# Mutating a minibinder against bacterial uracil phosphoribosyltransferase

The target is bacterial uracil phosphoribosyltransferase.

Target sequence: MQIQVVNHPLIKEKMTRLRDKNTPPVVFRQLLDQIAQLILFDVTRDLPVREKKVTTPLEETTGYELDVSGITVVPILRAGLGFLDAVMDLIPEANVGHIGLTRNEETLEPIKYYCKIPKDKDAEIILIDPMLATGGSAVAALSMLKADGYKHFRFMCLVAAPDGVKLVNKVHPDVPIYTAALDDHLNEHGYIVPGLGDAGDRVFGTVE

Starting binder sequence: SLREFLDKQIFDTTMGIDNLKVIDFYLEEYVEKNGGNVDPLIYEAIRITENGIETLKKILALLEEAAQ

Every structure and outcome here is a computed view of the interface, not a laboratory measurement.

## Round 1: Y26S

The predicted effect of the binder mutation Y26S on binding is unfavorable. Y26 sits on the binder's first helix and only grazes target L167, yet with serine there the binder can no longer be placed reliably. So slight a contact hardly explains this, though the ring may help support the binder's own fold. The starting design remains the parent sequence, on which the next mutation is made.

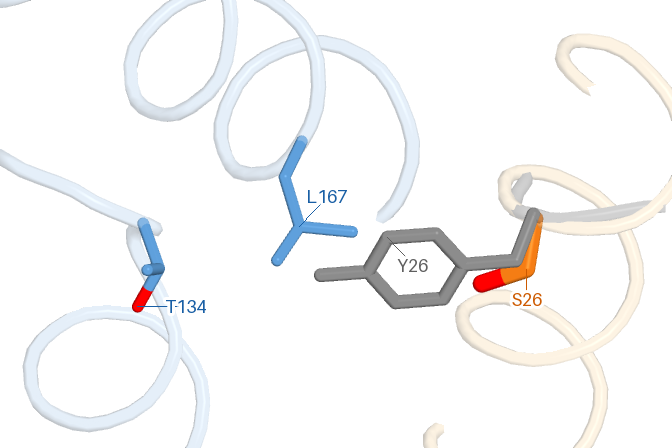
Y26S is shown near target T134 and L167, with the old side chain in gray, the new one in orange and the target residues in blue. These views use one predicted model apiece and draw its polar contacts as dashes; the discussion ignores those that don't recur across predictions.

## Round 2: D18L, V22Y and F25I

Taken together, D18L, V22Y and F25I are expected to bind more loosely than the parent sequence. In the parent, D18 hydrogen-bonds to target S143 and touches V171, V22 rests on target L167, and F25 lies against target K166, L167 and K170. The mutant has no dependable binding mode. With all three side chains changed at once, we cannot single one out, and none is kept.

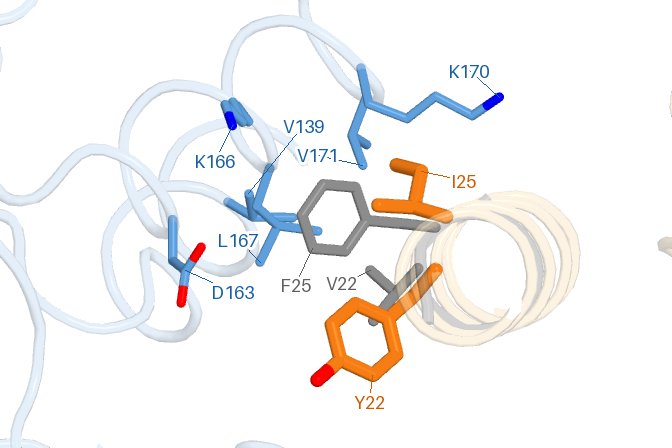
F25I and V22Y are overlaid on the parent's pose, near target V139, K166, L167, K170 and V171.

## Round 3: F25W

When F25W is introduced, the modelled complex is weaker. Phenylalanine covers target L167 and the nearby K166 and K170, whose long aliphatic stems can make good partners for a ring. Tryptophan is also aromatic, but it leaves the binder's position uncertain, perhaps because this patch is sensitive to shape. F25 stays.

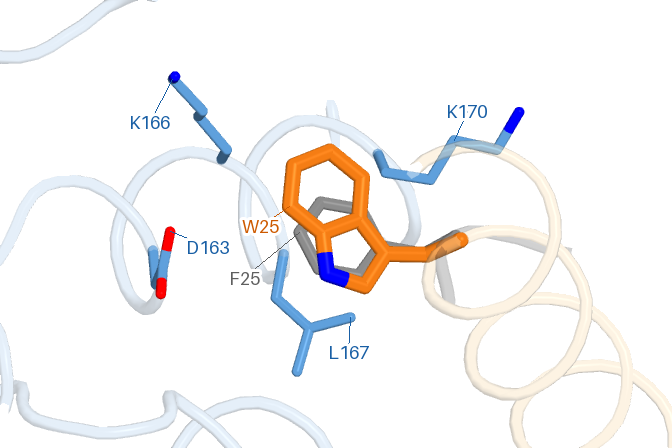
F25W is shown beside target D163, K166, L167 and K170.

## Round 4: F11L, V22I and F25N

If we introduce F11L, V22I and F25N, we see looser predicted binding. F11, earlier on the same helix, lies over target A147 and D148, while V22 and F25 share target L167. No convincing complex emerges for the mutant. A polar asparagine in place of the F25 ring is a plausible cause, although it is not tested alone, and we keep the parent sequence.

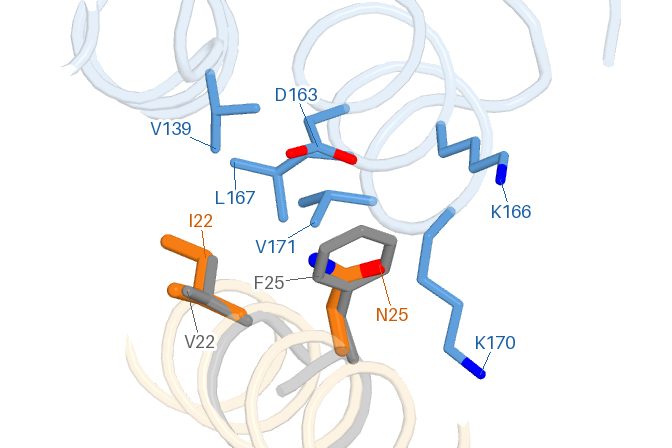
F25N and V22I appear with target V139, K166, L167, K170 and V171.

## Round 5: D24P

With D24P, the binder is predicted to underperform the parent sequence. D24 leans against target K170 and forms a salt bridge with it, whereas the proline variant has no well-defined placement. Proline removes the charge, but it also lacks the backbone NH that a helix needs, so the likelier problem is distortion right beside F25. The mutation is dropped.

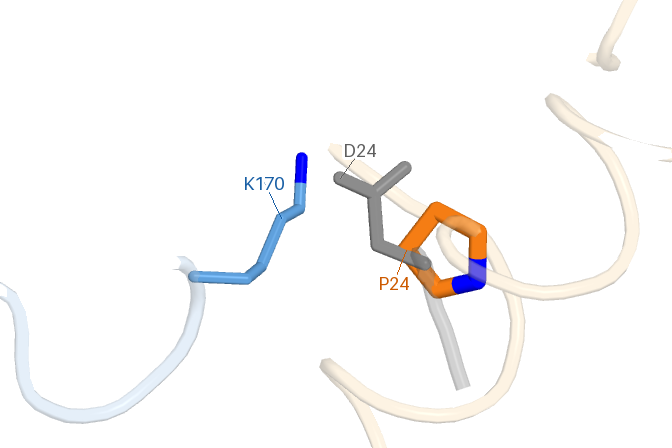
D24P is shown opposite target K170.

## Round 6: F11L, V22L and E28W

For F11L, V22L and E28W together, the computed verdict is impaired binding. The leucines reshape side chains that meet target A147, D148 and L167, and tryptophan removes the salt bridge from E28 to target K170. The resulting complex is too uncertain to tell us which change matters, and all three are discarded.

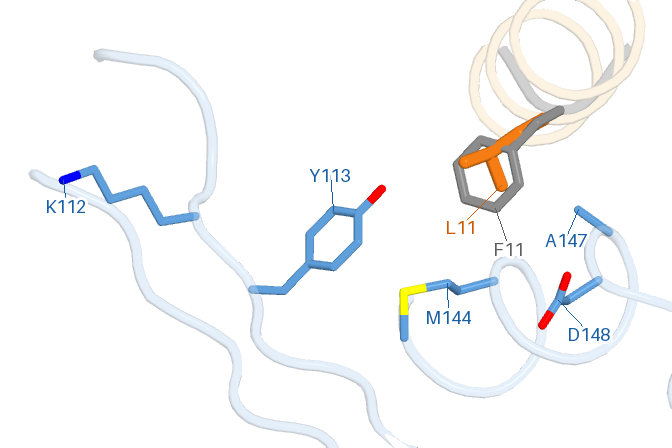
F11L is shown among target K112, Y113, M144, A147 and D148.

## Round 7: V22W

V22W has an unfavorable effect on predicted binding. The compact valine sits against target L167, between binder residues 18 and 25 on the binding face. With tryptophan, the binder finds no clear seat. An indole may simply be too bulky to let the helix lie close, so V22 is retained.

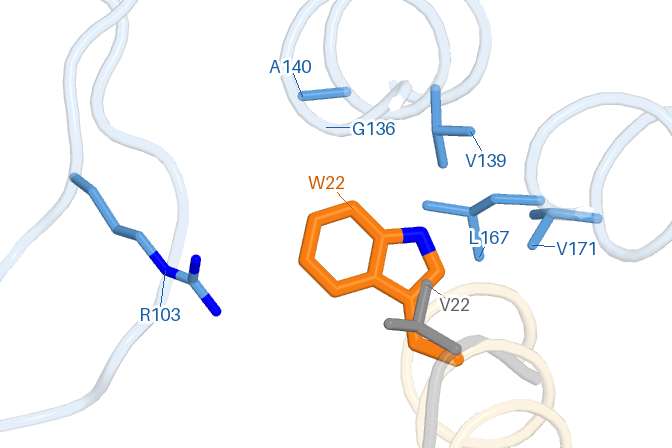
V22W is drawn with target R103, G136, V139, A140, L167 and V171.

## Round 8: F11S

In predicted binding, F11S is probably indistinguishable from the parent sequence. Serine still touches target A147 but no longer reaches D148. Nearby, binder M15 gains contact with target A147 as binder T14 loses it. The ring at position 11 therefore seems dispensable, but removing it brings no gain and the parent stands.

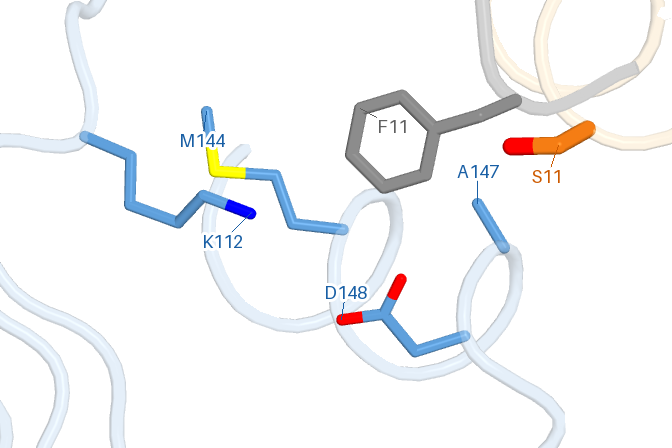
F11S is shown near target K112, M144, A147 and D148.

## Round 9: F11V, F25A and E28Q

Once F11V, F25A and E28Q are introduced, the predicted complex is weaker. Alanine strips away the ring that covers target K166, L167 and K170, glutamine neutralizes a partner of that last lysine, and the docking becomes unreliable. Since position 11 tolerates serine, these two look more suspect than F11V, though that is an inference. None carries forward.

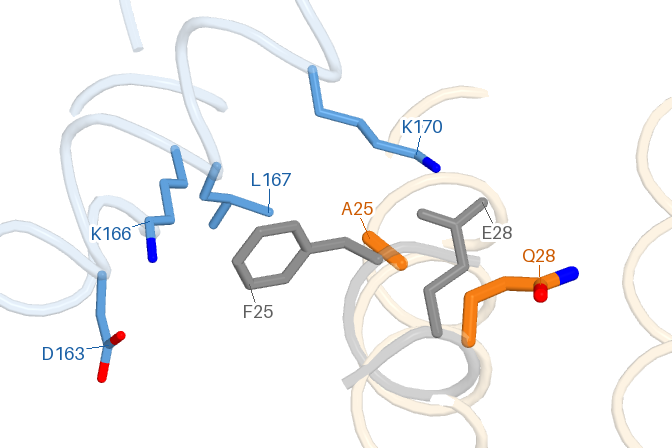
F25A and E28Q are shown facing target D163, K166, L167 and K170.

## Round 10: E29D

If we make E29D, predicted binding holds steady. E29 sits close to target D163, another negative charge, and the shorter aspartate has no consistent contact with the target. Easing that repulsion might be expected to help, so it probably costs little to begin with. The parent sequence keeps E29.

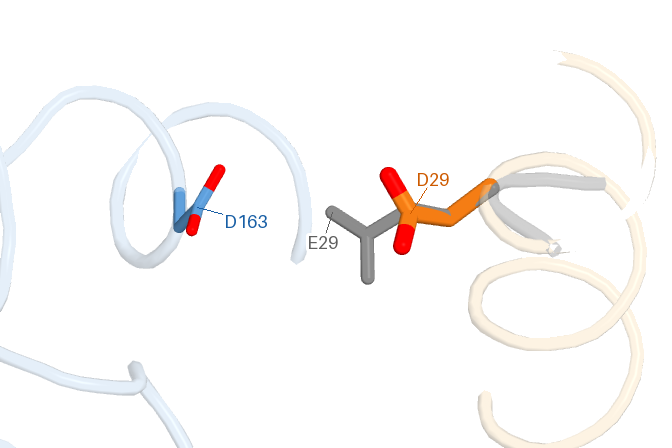
E29D is shown with target D163.

## Round 11: F25V

The F25V binder falls short of the parent sequence in predicted binding. Valine is hydrophobic, but it is less suited to a helix and probably too short to span target K166, L167 and K170, and no trustworthy arrangement results. With both a larger and a smaller replacement faring worse on their own, phenylalanine looks well matched here and stays.

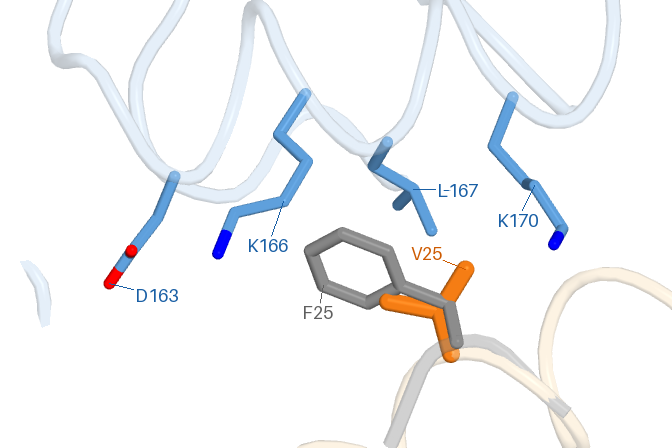
F25V appears alongside target D163, K166, L167 and K170.

## Round 12: D7E

For D7E, the computed verdict is essentially no change in binding. Position 7 lies early in the first helix, and neither acid makes lasting contact with the target. A conservative swap outside the interface has little to act on, and it is not adopted.

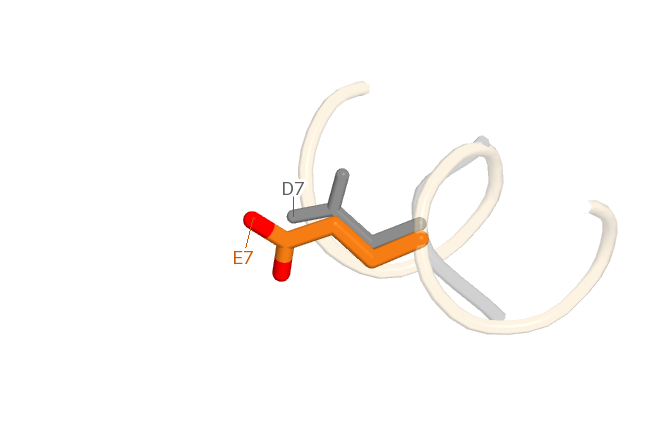
D7E is shown with no target residue near enough to draw.

## Round 13: D18F

The predicted effect of D18F on binding is strongly favorable. Aspartate hydrogen-bonds to target S143 and touches V171. Phenylalanine gives up the hydrogen bond but stays against both residues and extends to target K146 and H172, bridging a helix and a loop. Binder M15 also picks up target A147.

The likely explanation is that this site rewards nonpolar coverage: a ring can bury surface here, whereas a carboxylate pays heavily for shedding its water. D18F joins the parent sequence.

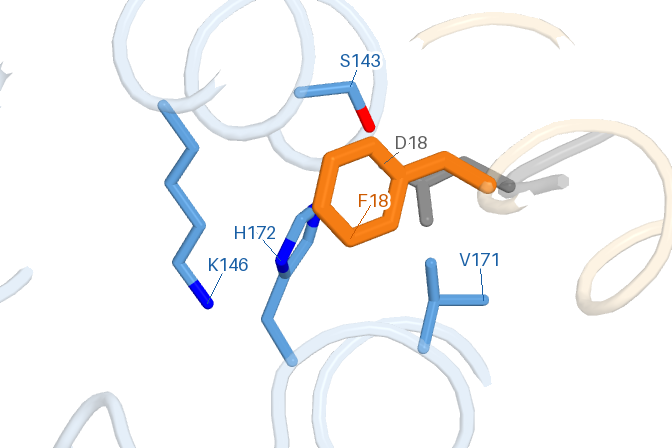
D18F is shown among target S143, K146, V171 and H172.

## Round 14: D24Y

D24Y is expected to bind more tightly than the new parent sequence. The salt bridge to target K170 goes, but tyrosine still lies against that lysine, plausibly covering more of its aliphatic stem. Elsewhere, binder Y26 settles against target L167, and binder E29 is no longer close to target D163. These shifts may contribute too, and D24Y is carried forward.

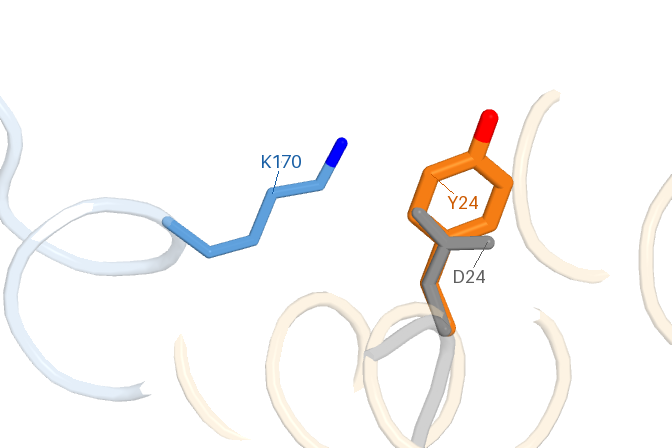
D24Y is shown beside target K170.

## Round 15: F11Y, K21M and Y24L

When F11Y, K21M and Y24L are introduced, the modelled complex is tighter. Each position keeps its partners: Y11 meets target A147 and D148, M21 meets target V171, and L24 meets target K170. Binder Y26 loses its contact with target L167.

The contacts alone do not explain the gain. Methionine may suit the valine better than a charged lysine does, but no mutation is isolated, so the credit belongs to the set. All three are kept.

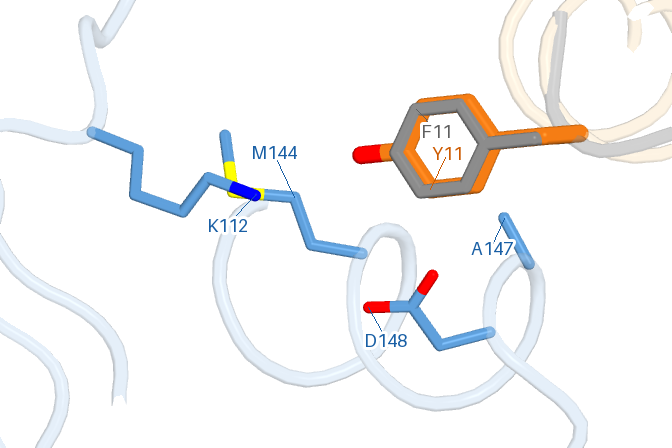
F11Y is drawn with target K112, M144, A147 and D148.

## The final design

The best design carries F11Y, D18F, K21M and D24L. Its predicted binding is far better than that of the starting design, and its interface is modelled with confidence.

Final binder sequence: SLREFLDKQIYDTTMGIFNLMVILFYLEEYVEKNGGNVDPLIYEAIRITENGIETLKKILALLEEAAQ

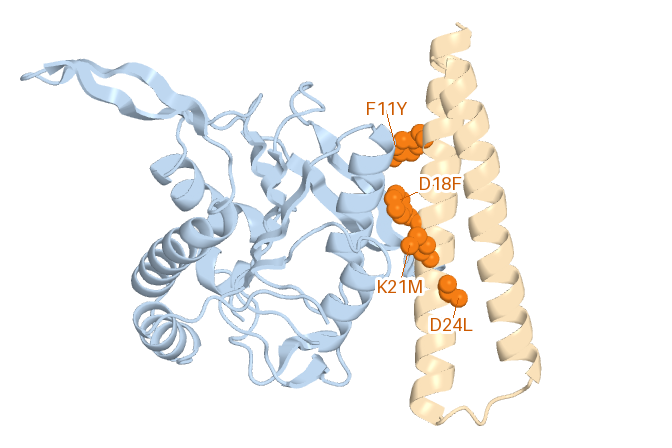
The whole final complex shows the target in pale blue and the binder in pale orange, with the side chains that differ from the start as orange spheres.

## What this target wants from a binder

The predictions favor one helix presenting a largely nonpolar face, with phenylalanines at binder positions 18 and 25. F18, the largest single gain, covers target S143, K146, V171 and H172. F25 covers target K166, L167 and K170, and every variant that replaces it fares worse. Between them, position 22 appears to need a compact side chain such as valine, which ends up against target V171, as does binder M21.

Around target K170, the favored designs pair tyrosine or leucine at binder position 24 with a salt bridge from binder E28. At the other end, binder M15 lies across target S143, M144 and A147, and binder T14 also meets that alanine, though neither is varied. Binder position 11 accepts serine as well as a ring, and conservative swaps at 7 and 29 make little difference.

The predictions argue against proline at binder position 24, tryptophan at 22 or 25, and a smaller side chain at 25. They also disfavor cutting Y26 back to serine, a reminder that a residue with little target contact can still matter.